# Editing a helical minibinder against an actinomycete polyketide cyclase/dehydrase

This site on a polyketide cyclase/dehydrase from Actinomycetes poses a mixed chemical problem. Arginine-rich strands lie beside a largely hydrophobic loop and a nonpolar stretch of helix, so a binder has to cover greasy surface while accommodating positive charge nearby.

Target sequence: MSAAVEIAAPAERVYELVSEVTGQHRFTAECSGSQWLGGATGPSVGARFRGSNRHGGRRWSTTARVLHAEPGRRFGYLVSSLGMALAEWEYLIEPTGSGCRVEERTVDRRNALFRAVIGPLATGVRDRAAHNRRNIVETLRKLKELAEQS

Starting binder, 71 residues: SKLIMKQIDEVVEAVIKNSEGLSLFEIFEKLEDRFDEILEKHGIEELDEEEQEYFEKLMAAVFAKLKKARQ

Predicted structure:
Amino acid sequence: MSAAVEIAAPAERVYELVSEVTGQHRFTAECSGSQWLGGATGPSVGARFRGSNRHGGRRWSTTARVLHAEPGRRFGYLVSSLGMALAEWEYLIEPTGSGCRVEERTVDRRNALFRAVIGPLATGVRDRAAHNRRNIVETLRKLKELAEQS
Amino acid sequence: SKLIMKQIDEVVEAVIKNSEGLSLFEIFEKLEDRFDEILEKHGIEELDEEEQEYFEKLMAAVFAKLKKARQ
Repeated sequence: MSAAVEIAAPAERVYELVSEVTGQHRFTAECSGSQWLGGATGPSVGARFRGSNRHGGRRWSTTARVLHAEPGRRFGYLVSSLGMALAEWEYLIEPTGSGCRVEERTVDRRNALFRAVIGPLATGVRDRAAHNRRNIVETLRKLKELAEQS
Repeated sequence: SKLIMKQIDEVVEAVIKNSEGLSLFEIFEKLEDRFDEILEKHGIEELDEEEQEYFEKLMAAVFAKLKKARQ
């Protein structure tokens, strides 16, 4: 699933915002903080980071591995928990005459146990698709505000 | 692989044994902490296919029992 927004800022600035994982909490709905793992210091393919997440009264952590790191164009990663793949997330950035168009996408990788039991139990979210759709829209709105410094 | 699966068993057993009075959310949070330790100890990023299948089967049985007890 995905959504897109027009942002009145250079594609490179938006890329810097989304690929700086330690600052993603500024515009994402569930992330409360992130840090690079294994000596990684930046967004290169194969780099790993750990995200801390919160929704309602619940907290959980996930690990992510960078799959795509194309400055000004694409940043994407695979999210895992308990050693199992959960989702792929990516930002696609296309320059326009007045800024850029940014699309956020997710692909569900959860197995049946995680989808039906573990995910809802850990996060309090029963309809993950509807929840993710709302989060994508809100994330893009906040990213637009941050990138335009509004 | 067999060592990691044995450690998964031990972690799940320990968390469930000490789960009196904990919500299912709190049990899951403890499992996440212990799994992070296993992955770090062995220097691995993900469980392999056999380990994931083993864990999935183990947890399906455990959560089914826990959900029934909470009804």

All structures and binding effects here are computed by a model, and none is measured.

At the start, binder F25, F28 and F35 on helix 2 cover target R58, L82, I118 and A122, and binder E32 hydrogen-bonds to target S81. In the following loop, binder E45 pairs with target R48 and R65, and binder L47 makes a backbone hydrogen bond with target G83. Helix 3 rests on target L82, M84, N111, L113, V117 and I118. Every edit is to the binder, and each trial is built on and compared with the best design so far.

## The aromatic face of helix 2

Trial 1 makes F35Y+E46K+Q52V, and predicted affinity is lower. Originally, binder F35 lies against target L82, loop residue E46 grazes target L78 and G83, and Q52 on helix 3 covers target M84. The variant cannot be placed reliably. A hydroxyl beside leucine or a lysine near the target's arginines could be costly, but the effects cannot be separated.

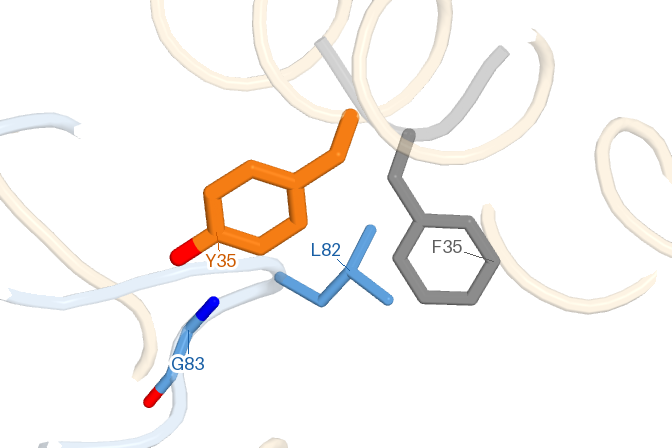
F35Y near target L82 and G83, with the old side chain gray, the new one orange and target residues blue, as in all close-ups. These views use one predicted model apiece and draw its polar contacts as dashes; the text follows the consensus of the predictions, so the two can differ.

In trial 2, F25V+F28L+E46T leaves predicted affinity about the same. Binder V25 gives up the ring's contacts with target R58 and A122 and only brushes R59 and L121. Binder L28 keeps target I118 and trades L82 and A122 for L121, while binder T46 settles against target G83. Smaller nonpolar groups seem able to serve here, but the starting design stays.

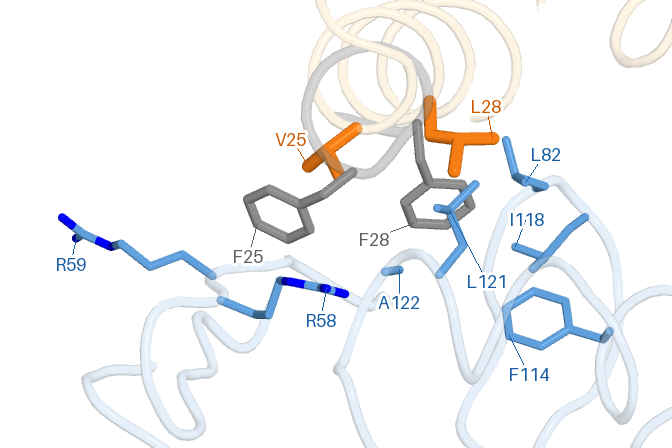
F28L and F25V among target R58, R59, L82, I118, L121 and A122.

Trial 3 tests F28Y, which is predicted to be tolerated, without a clear gain. The ring retains target L82, I118 and A122, adds F114 and now hydrogen-bonds to S81. That bond may only repay the cost of taking a hydroxyl out of water. The edit is not carried forward.

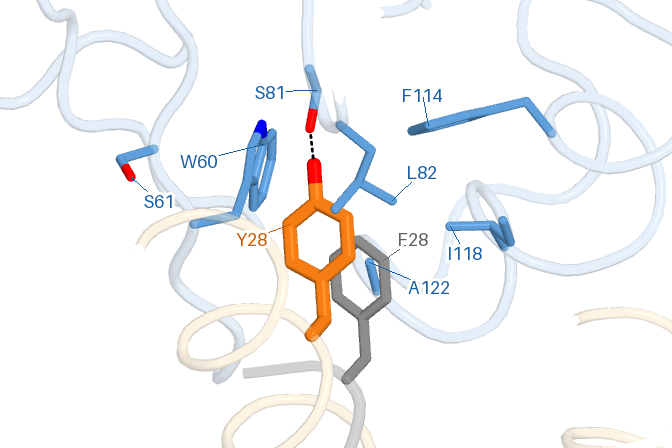
F28Y with target S81, L82, F114, I118 and A122.

Trial 4, F25W, is predicted to be damaging. Binder F25 fits against target R58 and A122, whereas the tryptophan variant has no dependable pose. The larger indole may be too bulky for that space.

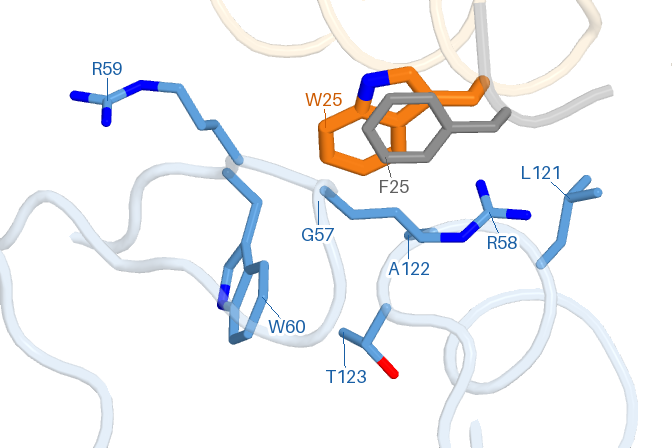
F25W near target R58, W60, L121 and A122.

With F25W+E46L in trial 5, predicted affinity is again lower. The model cannot settle on a complex, leaving in doubt both the ring's packing and binder residue 46's light touch on target L78 and G83. F25W is unfavorable alone, so this says little about leucine.

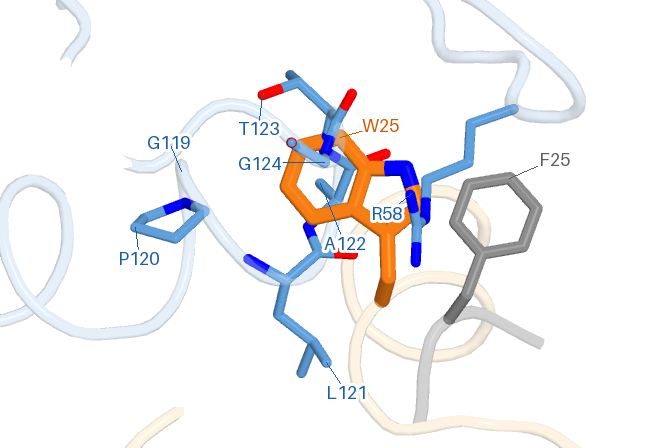
F25W, laid onto the earlier design's pose, near target R58, L121 and A122.

## Helix 3 and the connecting loop

Trial 6 introduces A64L, and predicted affinity falls. Binder A64, on helix 3, has no steady target contact, yet the variant's placement becomes uncertain. The contacts do not explain this, though leucine might disturb the binder's own packing.

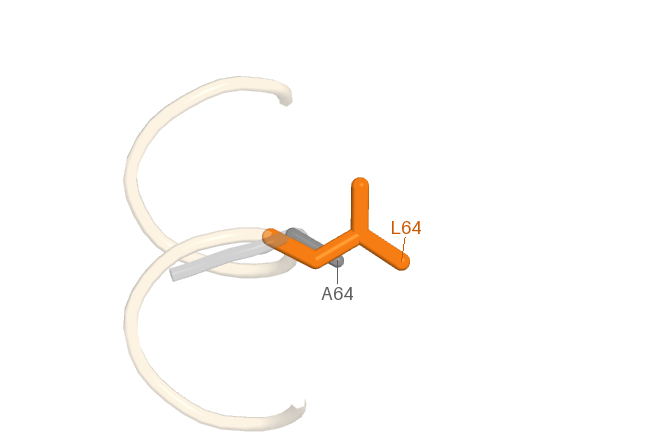
A64L, laid onto the earlier design's pose, with no target residue close enough to draw.

L47F, in trial 7, makes little difference to predicted affinity. Binder F47 keeps both the packing and the backbone hydrogen bond with target G83, a bond that needs no particular side chain. Elsewhere, binder F25 loses target R58 and A122. Leucine is retained.

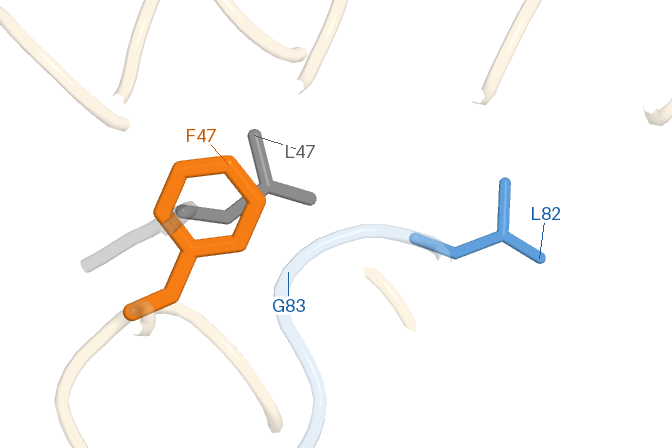
L47F beside target L82 and G83.

Trial 8 shortens an acid with E46D and is predicted to be damaging. Binder E46 only skims target L78 and G83, but with aspartate no convincing complex forms. Charge is unchanged and so slight a contact explains little; aspartate may favor a different loop shape.

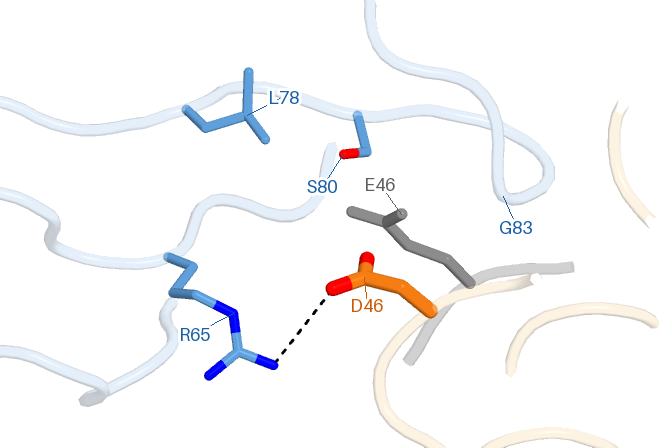
E46D near target R65, L78, S80 and G83.

For F55P in trial 9, predicted affinity is lower. Binder F55 covers target L82 and M84, and the proline variant cannot be positioned with confidence. Proline removes the broad hydrophobic ring and lacks the backbone NH that helix 3 needs, so packing and shape probably both suffer.

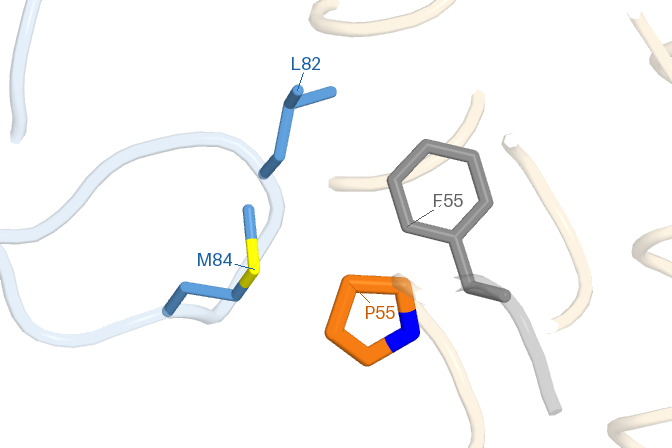
F55P next to target L82 and M84.

Trial 10 combines F25M+F63Y, which the model predicts to be damaging. Before the edits, binder F25 meets target R58 and A122, and binder F63 on helix 3 meets target V117 and I118. Afterwards the pose is unreliable. A flexible methionine or a hydroxyl on nonpolar surface could be responsible.

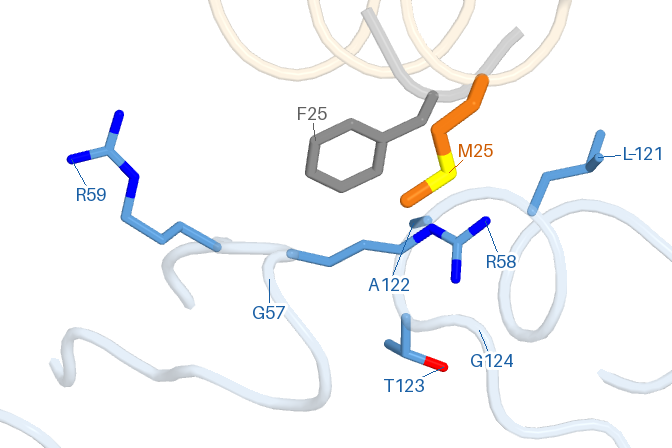
F25M near target R58, R59, L121 and A122.

## The arginine-rich strands and their neighbors

Trial 11 makes D36F+E45D+F63L, and predicted affinity is far higher. On helix 2, binder D36 hardly reaches target R50, whereas F36 packs against both R50 and L37. Binder D45 keeps the salt bridges to target R48 and R65, and binder L63 only grazes target V117 and L121, a lighter contact than the ring made.

Elsewhere, binder E32 and E40 gain salt bridges to target R50 and R48 respectively, binder E46 hydrogen-bonds to target S80, and binder F28 loses target L82. An aromatic ring suits arginine's flat guanidinium group, making F36 a plausible contributor, but no edit is isolated. All three enter the best design so far.

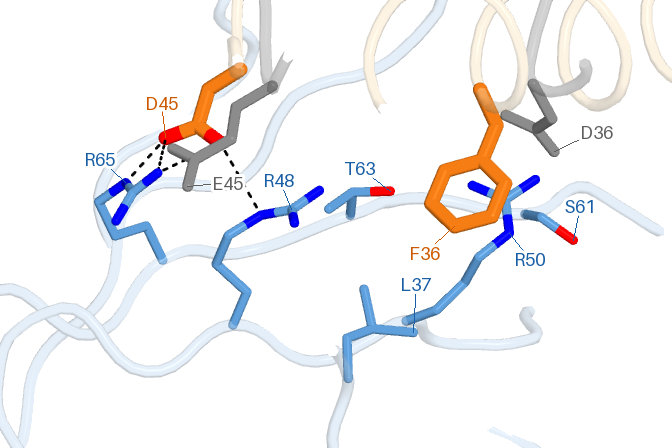
E45D and D36F with target L37, R48, R50 and R65.

L39R lowers predicted affinity in trial 12. Binder L39, on helix 2, lightly touches target G83. Arginine makes fuller contact there but brings positive charge close to target R50. Binder E32 also loses its hydrogen bond to target S81 while gaining contact with L82. Repulsion probably outweighs the added packing.

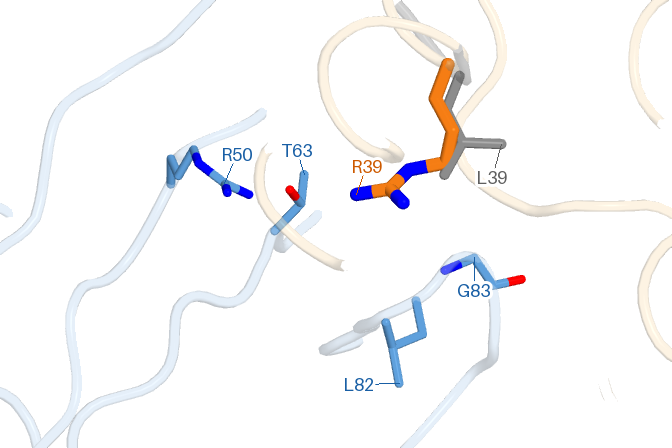
L39R near target R50, T63, L82 and G83.

Trial 13 applies F28M+L31Y+L47K, and predicted affinity is far lower. In the best design so far, binder F28 covers target I118 and L121, binder L31 brushes target L82, and binder L47 holds target G83. The variant has no trustworthy pose. Added bulk at 31 or charge at 47 may disrupt this hydrophobic region, though neither is tested alone.

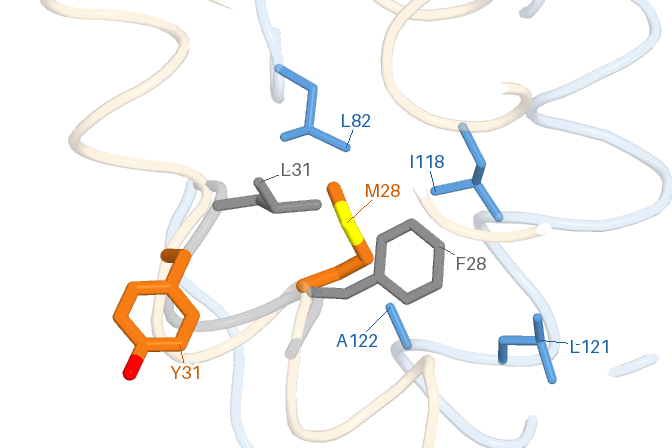
F28M and L31Y, laid onto the earlier design's pose, near target L82, I118, L121 and A122.

D33Y+E40Y, trial 14, is predicted to be severely damaging. These helix 2 acids form salt bridges, binder D33 with target R50 and binder E40 with target R48. Tyrosine cannot supply their charge, and the model no longer finds a reliable complex. An aromatic beside arginine is apparently no general substitute for an acid.

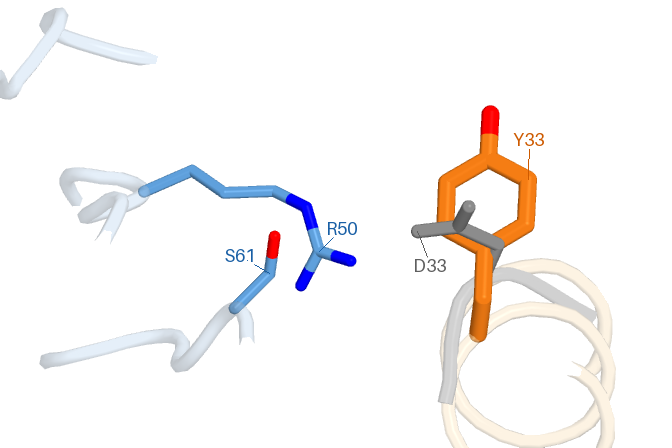
D33Y, laid onto the earlier design's pose, near target R50 and S61.

## Around target W60, S81 and L113

Trial 15 returns to F28Y, and this time it is predicted to be advantageous. Binder Y28 keeps target I118 and L121, regains L82 and hydrogen-bonds to S81. Binder F25 adds packing against target W60 and a backbone hydrogen bond with L121. The hydrogen bond to target N111 passes from binder E56 to Q52, and binder E46 loses target A85.

In trial 3 phenylalanine already reached target L82, so tyrosine may have more to add in this background. The edit is kept.

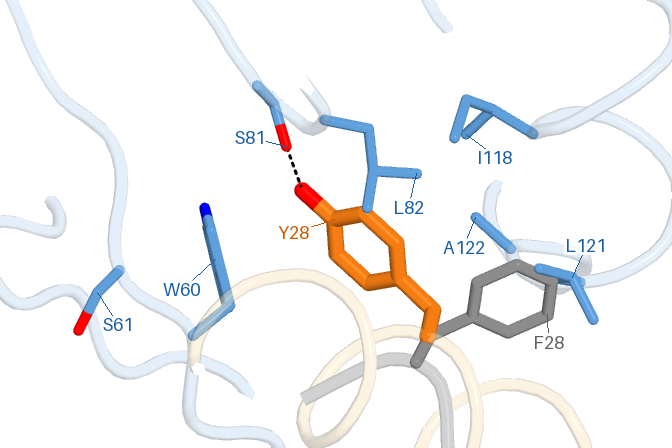
F28Y with target W60, S81, L82, I118 and L121.

With E29S+E56A in trial 16, predicted affinity is higher. On helix 2, binder E29 rests against target R59, while the shorter S29 hydrogen-bonds to that residue's backbone and contacts target W60. On helix 3, binder A56 keeps target L113 but gives up V117, and binder L39 now packs against target G83. The new hydrogen bond could help, as could removing charge from a nonpolar patch. Both edits are carried forward, their shares unknown.

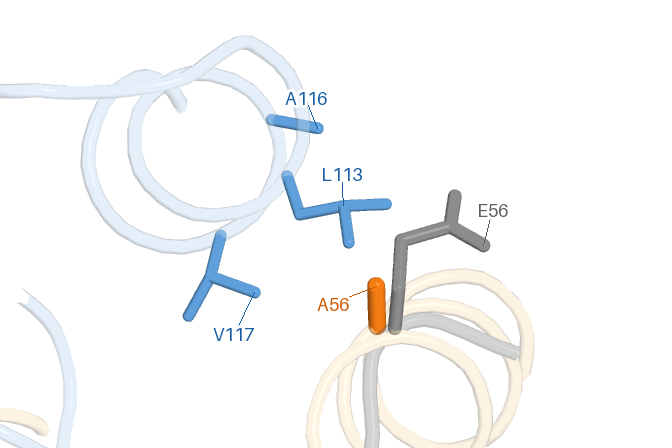
E56A beside target L113, A116 and V117.

Trial 17 makes L31Q+E32M, and predicted affinity drops sharply. Binder L31 lightly touches target L82 and L121, while binder E32 pairs with target R50 and lies against S81 and L82. The variant's binding mode is unresolved. Methionine forfeits the salt bridge and glutamine puts an amide in greasy surroundings, and either could matter.

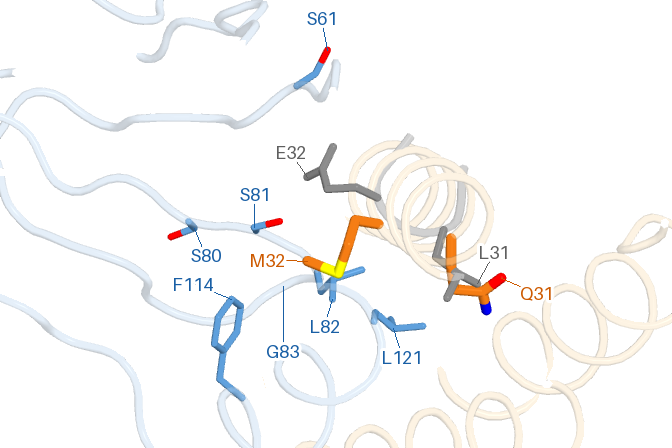
E32M and L31Q, laid onto the earlier design's pose, near target S81, L82 and L121.

In trial 18, A56S is predicted to be tolerated, with essentially no change. Serine touches target L113 just as alanine does, suggesting that either small, uncharged side chain fits. Alanine stays.

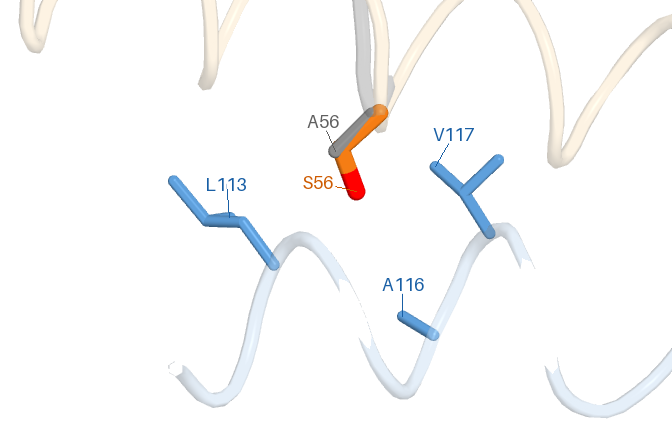
A56S beside target L113, A116 and V117.

Trial 19 tests D45R+Q52F, giving much lower predicted affinity. Binder D45 bridges target R48 and R65, and binder Q52 covers target M84 while hydrogen-bonding to N111. No credible pose emerges for the variant. Arginine would face two like charges and phenylalanine cannot make the amide's hydrogen bond, so both edits are suspect.

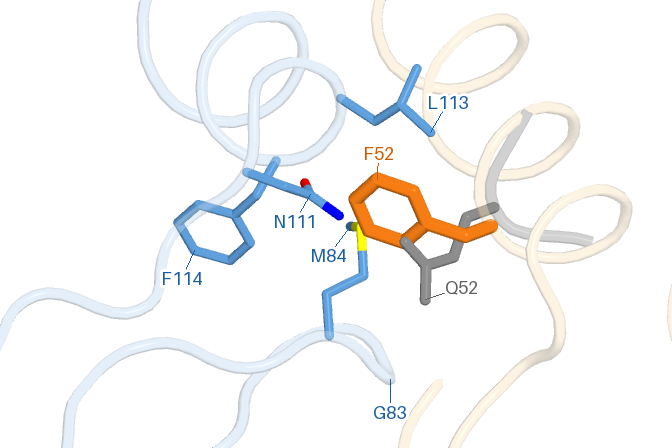
Q52F, laid onto the earlier design's pose, near target M84, N111 and L113.

## The whole interface

The best design overall comes from trial 16 and carries F28Y+E29S+D36F+E45D+E56A+F63L. Its predicted affinity is far higher than the starting design's, and its interface is modelled with confidence.

Final binder: SKLIMKQIDEVVEAVIKNSEGLSLFEIYSKLEDRFFEILEKHGIDELDEEEQEYFAKLMAAVLAKLKKARQ

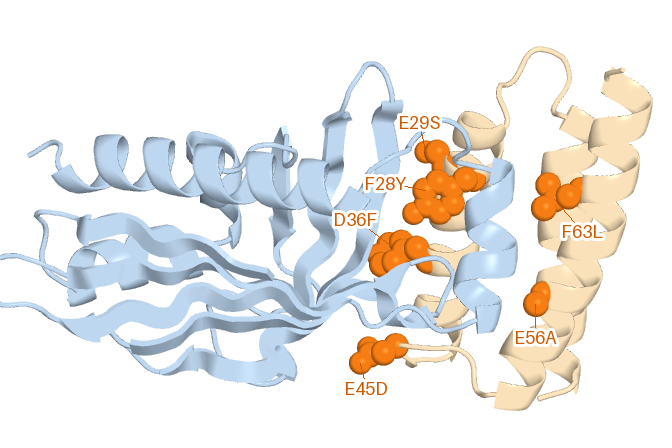
The final complex, with the target pale blue, the binder pale orange and side chains that differ from the start as orange spheres.

The predictions favor acids facing the target's arginines: binder E32 and D33 at R50, E40 at R48, and D45 at R48 and R65. Beside them, binder F36 covers target L37 and R50.

Over the hydrophobic surface, they favor binder F35 and F55 around target L82, with F25 at target R58, W60 and A122, and binder L24, M59 and L63 along target V117, P120 and L121. Polar groups fit where they have partners: binder Y28 with target S81, Q52 with target N111, S29 with the target R59 backbone, and the L47 backbone with target G83. Binder position 56 accepts a small, uncharged residue against target L113.

The predictions disfavor positive charge near the target's arginines, tryptophan at binder position 25, aspartate at 46, proline at 55 and leucine at 64. They also argue against replacing the salt-bridging acids with neutral or basic residues, although that evidence comes only from combined edits.